Side-chain recognition between a nanobody and ribonuclease H

The target was a ribonuclease H from the DPANN group of archaea, or possibly one domain of that protein.

Target sequence: MMKKNVLEIATDGACSGNPGQMGLGVVISENGRVVRRISKPAGFGTNNRAEYLAIILALKEALKLGADSVKITSDSQLVIMQITGKYRIKSDELRKLKEEADSLAKKFREVKFRWVGREENFMADALAKAASMML

Starting nanobody sequence: QVQLVESGGGLVQAGGSLRLSCAASGSNVSNYIWGWYRQAPGKQRELVAAIVSPDQTMYADSVKGRFTLSRDNAKNTVYLQMNSLKPEDTAVYYCNVVGKKEYWGQGTQVTVSS

Structure prediction before any mutation:
């Protein structure tokens, strides 16, 4: 029998300044229960870079957990619309980050991306903010 | 509905110490992220210290080594021990918990005189 492991992952990227110190927040849930929280400093960069890196981190962690499918949420409309192909990507840096996310996403049976309002993303935001302020 | 009550603020000389407390009442928030923020007049609110997971506590560089964040789950309370206080630490200190919802206390004033 084939195991089916679906993860719901909230992501956020934060930056102390723009550009500034980046922090990544990732909250992984399975069956409505939080199973992992990640608060990770990510060096110097921009808000949009931090948002992409948070999604990339989420995909990498989902692979480590053996997820079959993932649903990734972010409160960055720009990044979600670029990743889903609805917005053009003019920045070479952001295009490379999307390519990395796409390469990771191919390793799953299904990956869904959804944009949410900030009020639906409080925990990921808090984790990202803490990492951006706590070098 | 969660309510947060900060206490322990006051006036203290530079080099002195204070211990802030934040007690939560209402729903169970033991699995939430607990944080202390501060805001000086005319400045943005900044994160000072946070318990981001059961085994991970983080501090701003400006307070590392001087402030210690701890919690007492039985009392549903976190403490911020502030040692070697400087005038730059003068601010209103706010307790914050974050889970499915975000809650803030009303703040406690800390004033450090030279």
């Amino acid at each position: 029998m084939m195991k089916k492991n679906v993860l719901e992952i909230a992501t956020d990227g934060a930056c102390s300044g723009n550009p500034g110190q980046m922090g990544l927040g990732v909250v992984i849930s399975e069956n409505g229960r939080v199973v992992r929280r990640i608060s990770k400093p990510a060096g110097f960069g921009t808000n949009n870079r931090a948002e992409y890196l948070a999604i990339i981190l989420a995909l990498k962690e989902a692979l480590k957990l053996g997820a079959d499918s993932v649903k990734i949420t972010s409160d960055s409309q720009l990044v979600i619309m670029q990743i889903t192909g609805k917005y053009r990507i003019k920045s070479d840096e952001l295009r490379k980050l999307k390519e990395e996310a796409d390469s990771l996403a191919k390793k799953f049976r299904e990956v869904k991306f959804r944009w949410v309002g900030r009020e639906e993303n409080f925990m990921a935001d808090a984790l990202a903010k803490a990492a951006s302020m706590m070098l | 509905q969660v309510q947060l009550v900060e206490s322990g603020g006051g006036l203290v000389q530079a080099g002195g110490s204070l211990r802030l407390s934040c007690a939560a009442s209402g729903s169970n928030v033991s699995n939430y992220i607990w944080g202390w923020y501060r805001q000086a007049p005319g400045k943005q609110r900044e994160l000072v210290a946070a318990i981001v997971s059961p085994d991970q506590t983080m501090y701003a560089d400006s307070v590392k080594g001087r402030f210690t964040l701890s919690r007492d789950n039985a009392k549903n309370t976190v403490y911020l021990q502030m040692n070697s206080l400087k005038p730059e630490d003068t601010a209103v200190y706010y307790c914050n918990v974050v889970g499915k919802k975000e809650y803030w206390g009303q703040g406690t004033q800390v004033t450090v005189s030279s």

The site comprised a helical face of the target (F122, M123, A126, L127, K129, A130, M133), the loop after it (M134, L135) and a strand bearing R37 and S39. Residues are numbered sequentially along each chain, not by an antibody convention. Every structure and binding outcome described here was predicted by computer rather than measured.

In the starting binder, I33 of CDR1, framework L47, V52 and M58 of CDR2, and V98 and E102 of CDR3 lay against the helix, while N31 and V52 made backbone hydrogen bonds to target R37. Each mutant was made from, and compared with, the best design up to that point, called the parent sequence.

Mutant 1. With V to Y at position 52, predicted affinity fell far below that of the parent sequence. In CDR2, the valine had rested on target L127 and made a backbone hydrogen bond to R37. The mutant could not be placed reliably on the target, so its contacts were unknown. The aromatic ring may have been too large for the space between helix and strand.

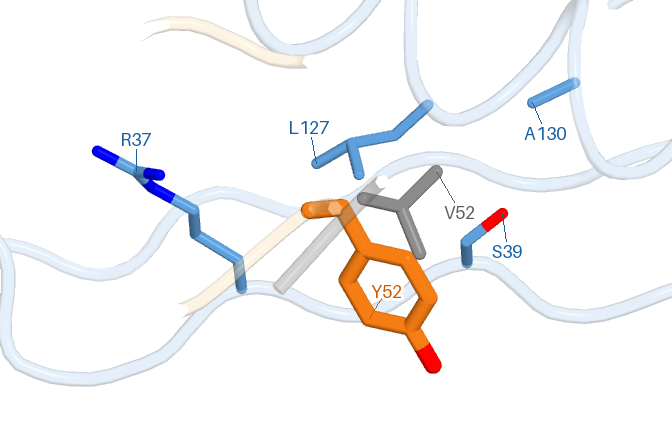
V to Y at binder position 52 near target R37, S39, L127 and A130, with the old side chain gray, the new one orange and target residues blue. Throughout, dashed lines are the polar contacts of just the one model drawn; some don't hold up in repeat predictions, and the text doesn't count them.

Mutant 2. For S to T at position 53, the computed change in binding was negligible. The CDR2 serine had grazed target R37, whereas threonine, with its extra methyl group, packed against it. Binder I33 also reached target M123, and V52 and M58 reached S39. These additions brought no evident advantage, and serine stayed.

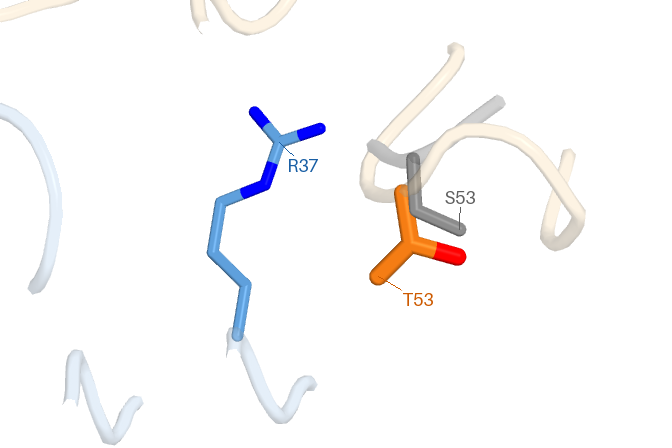
S to T at binder position 53, with target R37.

Mutant 3. The swap of G to S at position 99 was inconsequential for predicted binding. Both residues only brushed target F122 and M123 from CDR3, although binder I33 gained contact with M123 and V52 with S39. A small polar side chain appeared to be tolerated at this margin, but was not adopted here.

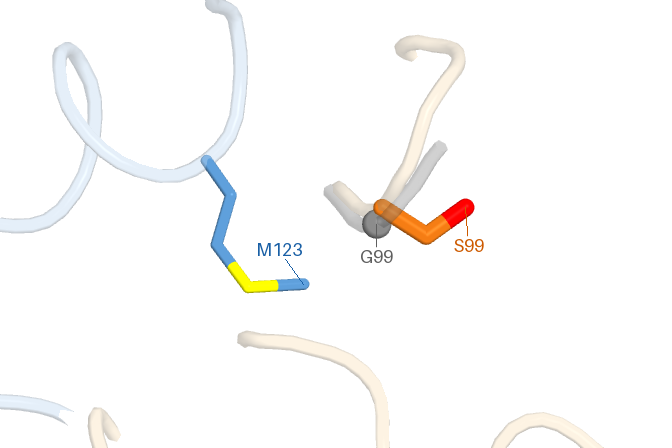
G to S at binder position 99, with target M123.

Mutant 4. Carrying V to W at position 52 and M to Y at position 58, this mutant was predicted to perform far worse than the parent sequence. No dependable binding arrangement emerged. The valine had covered target L127, and the methionine A130, A131 and M134. Given the first mutant, bulk at 52 was a plausible cause, which left tyrosine at 58 unjudged.

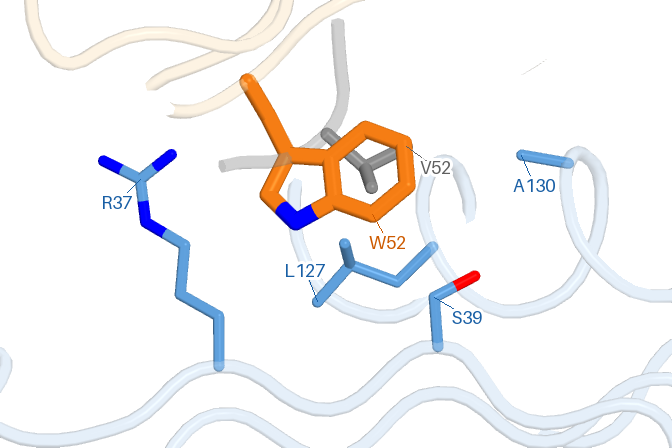
V to W at binder position 52, with the mutant laid onto the earlier design's pose, beside target R37, S39, L127 and A130.

Mutant 5. Applied to the parent sequence, G to R at position 99 was computed to be binding-neutral. The long arginine packed against target F122, and the binder shifted. Binder I33 gained M123, Y37 met M133, and L47 formed a backbone-to-backbone hydrogen bond with M133. Meanwhile V98 and E102 lost F122, and M58 lost A130. Gains and losses apparently balanced, and the swap was set aside.

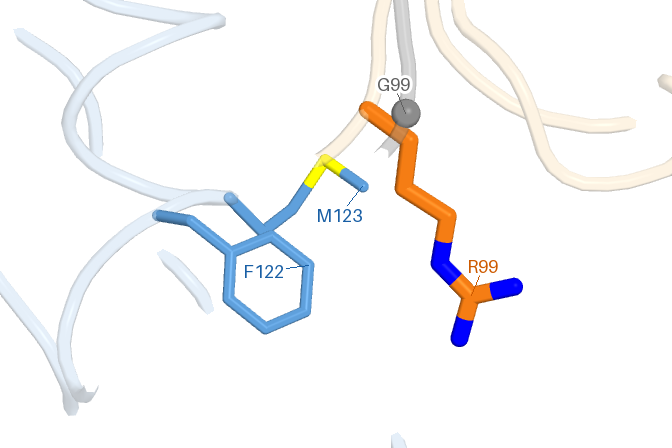
G to R at binder position 99, with the old binder laid onto the new pose, beside target F122 and M123.

Mutant 6. With N to D at position 31 and M to L at position 58, predicted affinity declined. Aspartate preserved the backbone hydrogen bond to target R37 but formed no salt bridge. Leucine kept A130 and M134 and lost A131. Elsewhere, binder I33 reached M123, V52 reached S39, and Q56 hydrogen-bonded to the S39 backbone. The contacts did not account for the decline, and neither swap could be singled out.

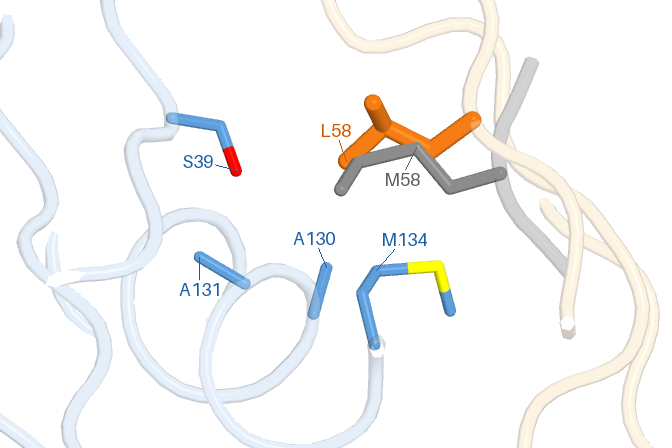
M to L at binder position 58, with target S39, A130, A131 and M134.

Mutant 7. For M to A at position 58 with E to Q at position 102, computed binding increased. Alanine gave up target A131 but touched A130, M133 and M134, and glutamine lay on F122 as glutamate had. Binder Q56 packed on M134 and hydrogen-bonded to the S39 backbone, K64 bonded to the M133 backbone, and L47 lost A130. A shorter residue may have let CDR2 settle closer, or a neutral amide may have better suited the phenyl ring. Their effects were not separated, and both entered the parent sequence.

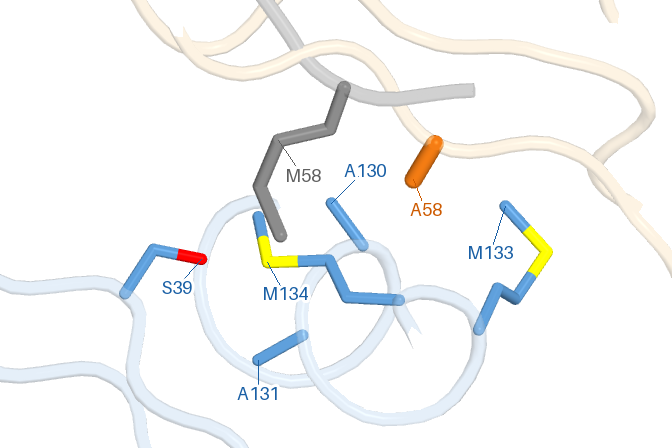
M to A at binder position 58, with target S39, A130, A131, M133 and M134.

Mutant 8. Together, I to T at position 33 and A to G at position 58 were very harmful to predicted binding. The isoleucine had lain on target A126 and L127, and the alanine on A130, M133 and M134. The mutant had no trustworthy modelled position. Both swaps removed nonpolar surface from the helical face, and either might have been responsible.

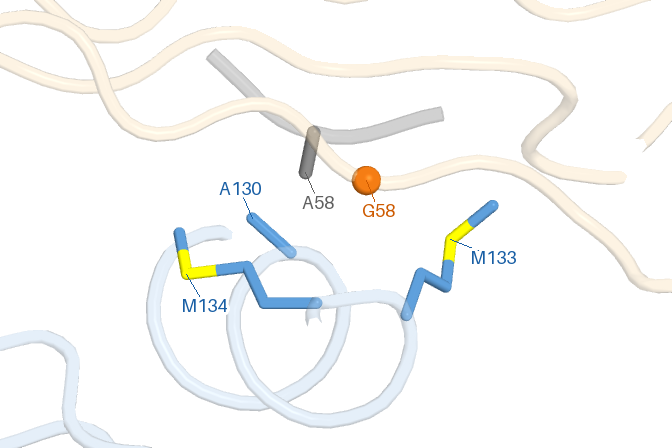
A to G at binder position 58, with target A130, M133 and M134.

Mutant 9. With Y to F at position 59 and G to S at position 99, the mutant was predicted to outperform the parent sequence. Phenylalanine, lacking the tyrosine hydroxyl, still only skimmed target M133 from CDR2. Serine brushed F122 as well as M123. Such faint contacts did not explain the gain. Serine alone had been neutral, but in a different background, so the credit remained shared. Both swaps were carried forward.

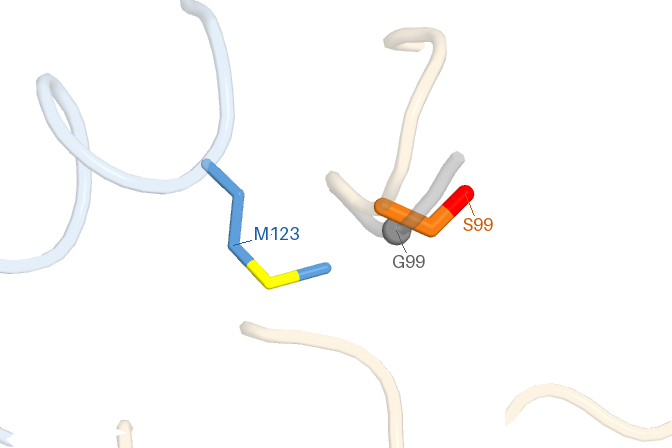
G to S at binder position 99, with target M123.

Mutant 10. The swap of T to R at position 57 neither favored nor disfavored modelled binding. Both side chains made only glancing contact with target M134. This CDR2 position probably faced solvent, where added length and charge would matter little. Threonine was retained.

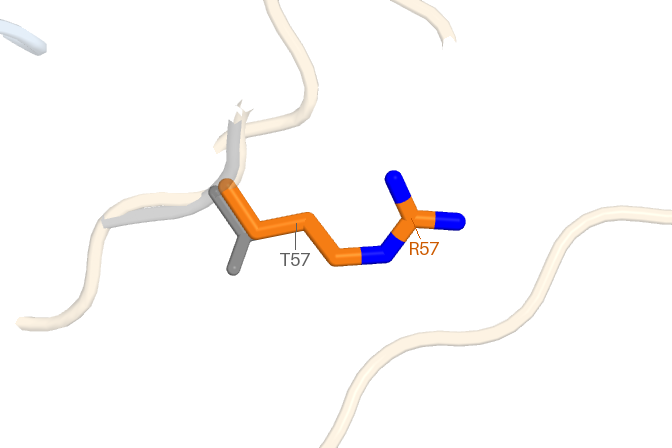
T to R at binder position 57, with no target residue near enough to be drawn.

Mutant 11. With Y to I at position 32 and S to T at position 99, predicted affinity stayed about level. Isoleucine in CDR1 was as marginal to target R37 as tyrosine had been, and threonine brushed M123 but no longer F122. Binder N31 lost its backbone hydrogen bond to R37 without evident net cost. Neither swap was kept.

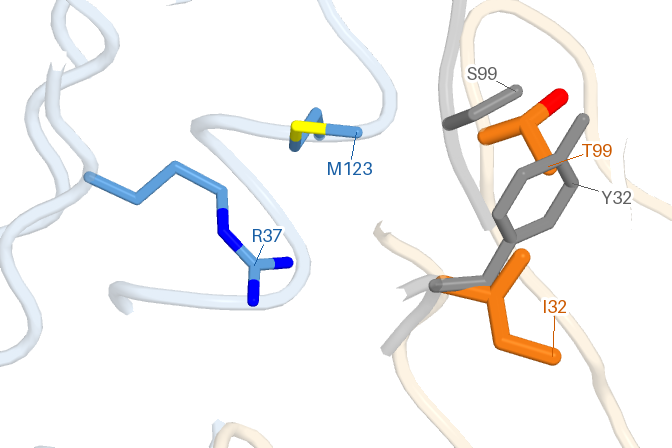
S to T at binder position 99 and Y to I at position 32, with target R37 and M123.

Mutant 12. For F to R at position 59 with K to F at position 101, computed binding decreased. Position 59 remained at the fringe of target M133, and position 101, in CDR3, at the fringe of F122. The new phenyl ring thus found no real packing partner. The contacts offered no explanation, and the loss could not be assigned to either swap.

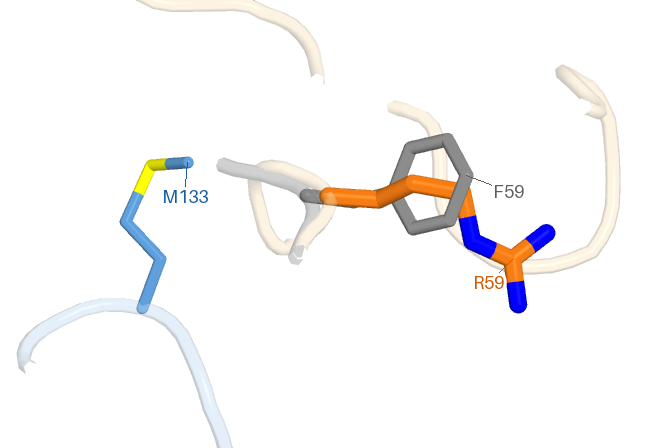
F to R at binder position 59, with target M133.

Mutant 13. The swap of Y to E at position 32 was beneficial for predicted binding. Tyrosine had scarcely met target R37, whereas the glutamate carboxylate formed a salt bridge with it. Binder I33 also came to rest on R37, although I33 and V98 lost A126, and V52 lost its backbone hydrogen bond to R37. Since isoleucine at 32 had brought no gain in a double mutant, charge pairing was a likelier cause than removal of the ring. E32 joined the parent sequence.

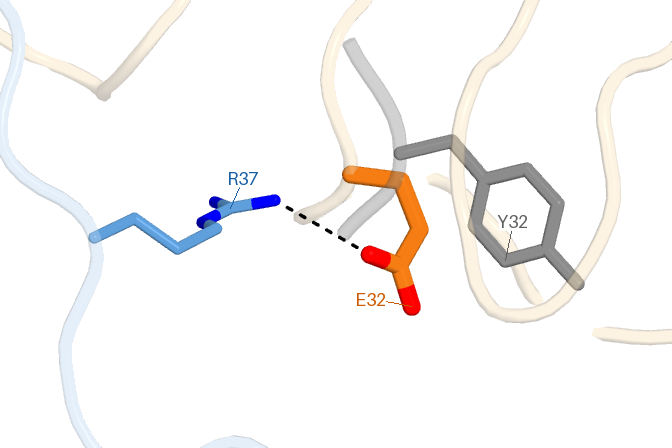
Y to E at binder position 32, with target R37.

Mutant 14. With I to W at position 33, the mutant was predicted to perform worse than the parent sequence. Isoleucine had spanned target R37, M123 and L127. Tryptophan instead lay on A126 and A130 and hydrogen-bonded to the A126 backbone. Binder V52 exchanged S39 and L127 for M134, and N31 lost its bond to R37. The indole seemed to disrupt more than its new bond repaid.

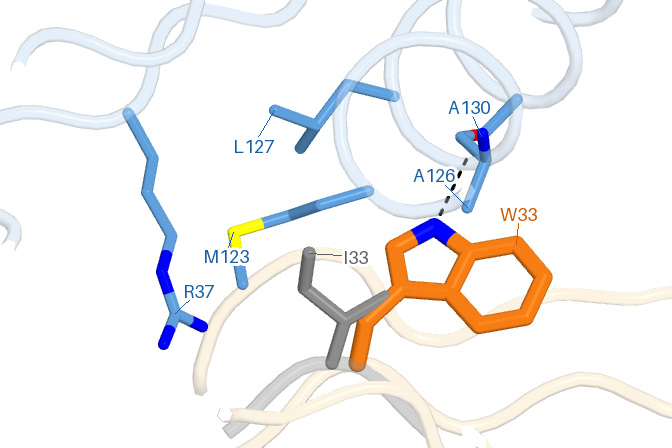
I to W at binder position 33, with target R37, M123, A126, L127 and A130.

Mutant 15. Applied to the parent sequence, Q to Y at position 102 disfavored computed binding. Tyrosine kept the packing on target F122 and added hydrogen bonds to its backbone and to D125, while binder I33 lost M123. That loss may have mattered more, since exposed hydrogen bonds compete with water and often contribute little.

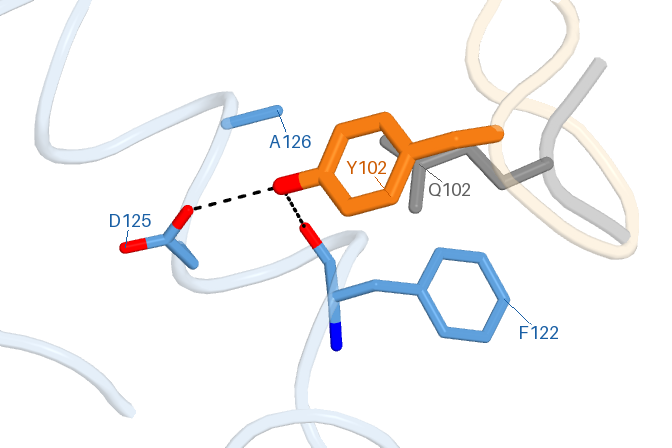
Q to Y at binder position 102, with target F122, D125 and A126.

Mutant 16. With I to F at position 33 and V to Q at position 52, predicted affinity dropped steeply. The two branched residues had shared target L127, with I33 also covering R37 and M123, and V52 covering S39. The mutant's placement was too uncertain to interpret. A rigid ring and a polar amide probably fitted this patch poorly, though their separate effects were unknown.

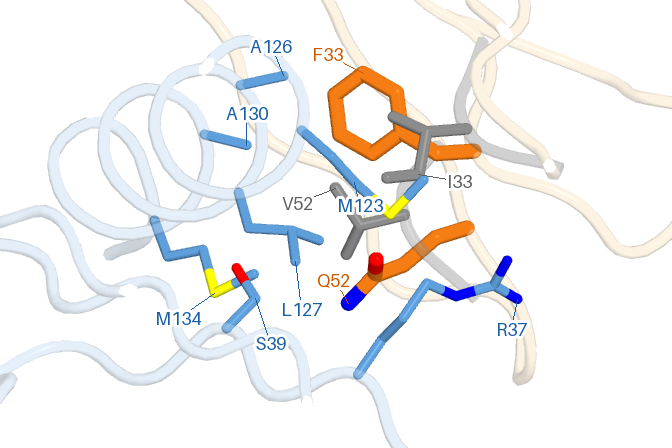
I to F at binder position 33 and V to Q at position 52, with target R37, S39, M123, A126, L127, A130 and M134.

Mutant 17. For T to N at position 57, the computed change in binding was insignificant. Asparagine, like threonine and arginine before it, hardly reached target M134. This again suggested an exposed position, and the parent sequence stood.

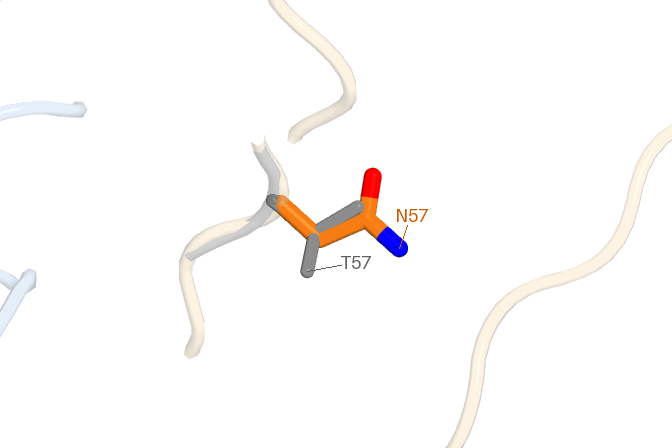
T to N at binder position 57, with no target residue within drawing range.

Mutant 18. The swap of I to T at position 33 was severely harmful to predicted binding. Threonine gave up the packing on target R37 and M123 and only grazed L127, while binder V98 regained A126. Though branched like isoleucine, it was probably too short and polar to cover the patch. This swap could therefore have sufficed for the eighth mutant's decline, leaving glycine at 58 unjudged.

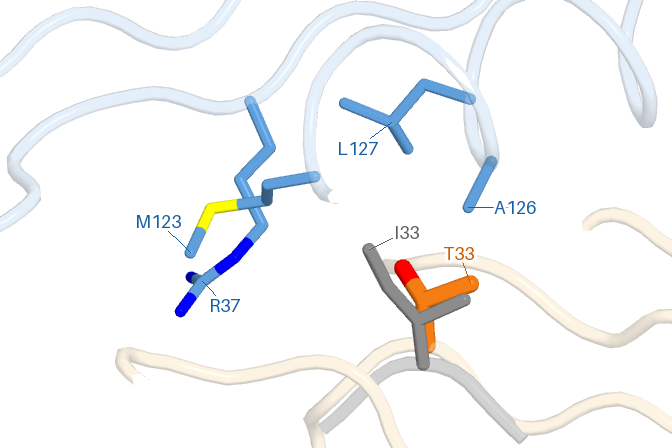
I to T at binder position 33, with target R37, M123, A126 and L127.

The best design overall was mutant 13, which differed from the start by Y to E at position 32, M to A at 58, Y to F at 59, G to S at 99 and E to Q at 102. It was predicted to bind far better than the starting nanobody, with a confidently modelled interface.

Final nanobody sequence: QVQLVESGGGLVQAGGSLRLSCAASGSNVSNEIWGWYRQAPGKQRELVAAIVSPDQTAFADSVKGRFTLSRDNAKNTVYLQMNSLKPEDTAVYYCNVVSKKQYWGQGTQVTVSS

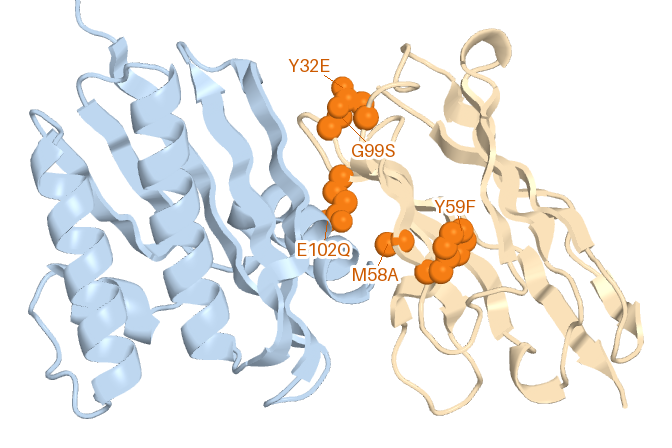
The whole final complex, with the target pale blue, the binder pale orange and the side chains that differ from the start as orange spheres.

For this target, the predictions favored compact aliphatic side chains at the center of the interface: binder I33 against target R37, M123 and L127, and binder V52 against S39 and L127. Every mutant that altered either position fared worse, which argued against aromatic or polar replacements. Beside this core, they favored an acidic residue at 32 to pair with target R37, which also took a backbone hydrogen bond from binder N31.

At one end of the helix, the favored arrangement placed a small alanine at 58 against target A130, M133 and M134, supported by binder L47 on K129 and M133 and by Q56 on M134 and the S39 backbone. At the other end, binder V98 covered F122 and M123, and a neutral glutamine at 102 lay on F122, where tyrosine was best avoided. A58 and Q102 were favored only as a pair, as were the peripheral F59 and S99. Positions 53, 57 and 99 tolerated the alternatives tried. Extra contacts were not enough to improve predicted binding, and were disfavored where they came at the expense of the packing around I33.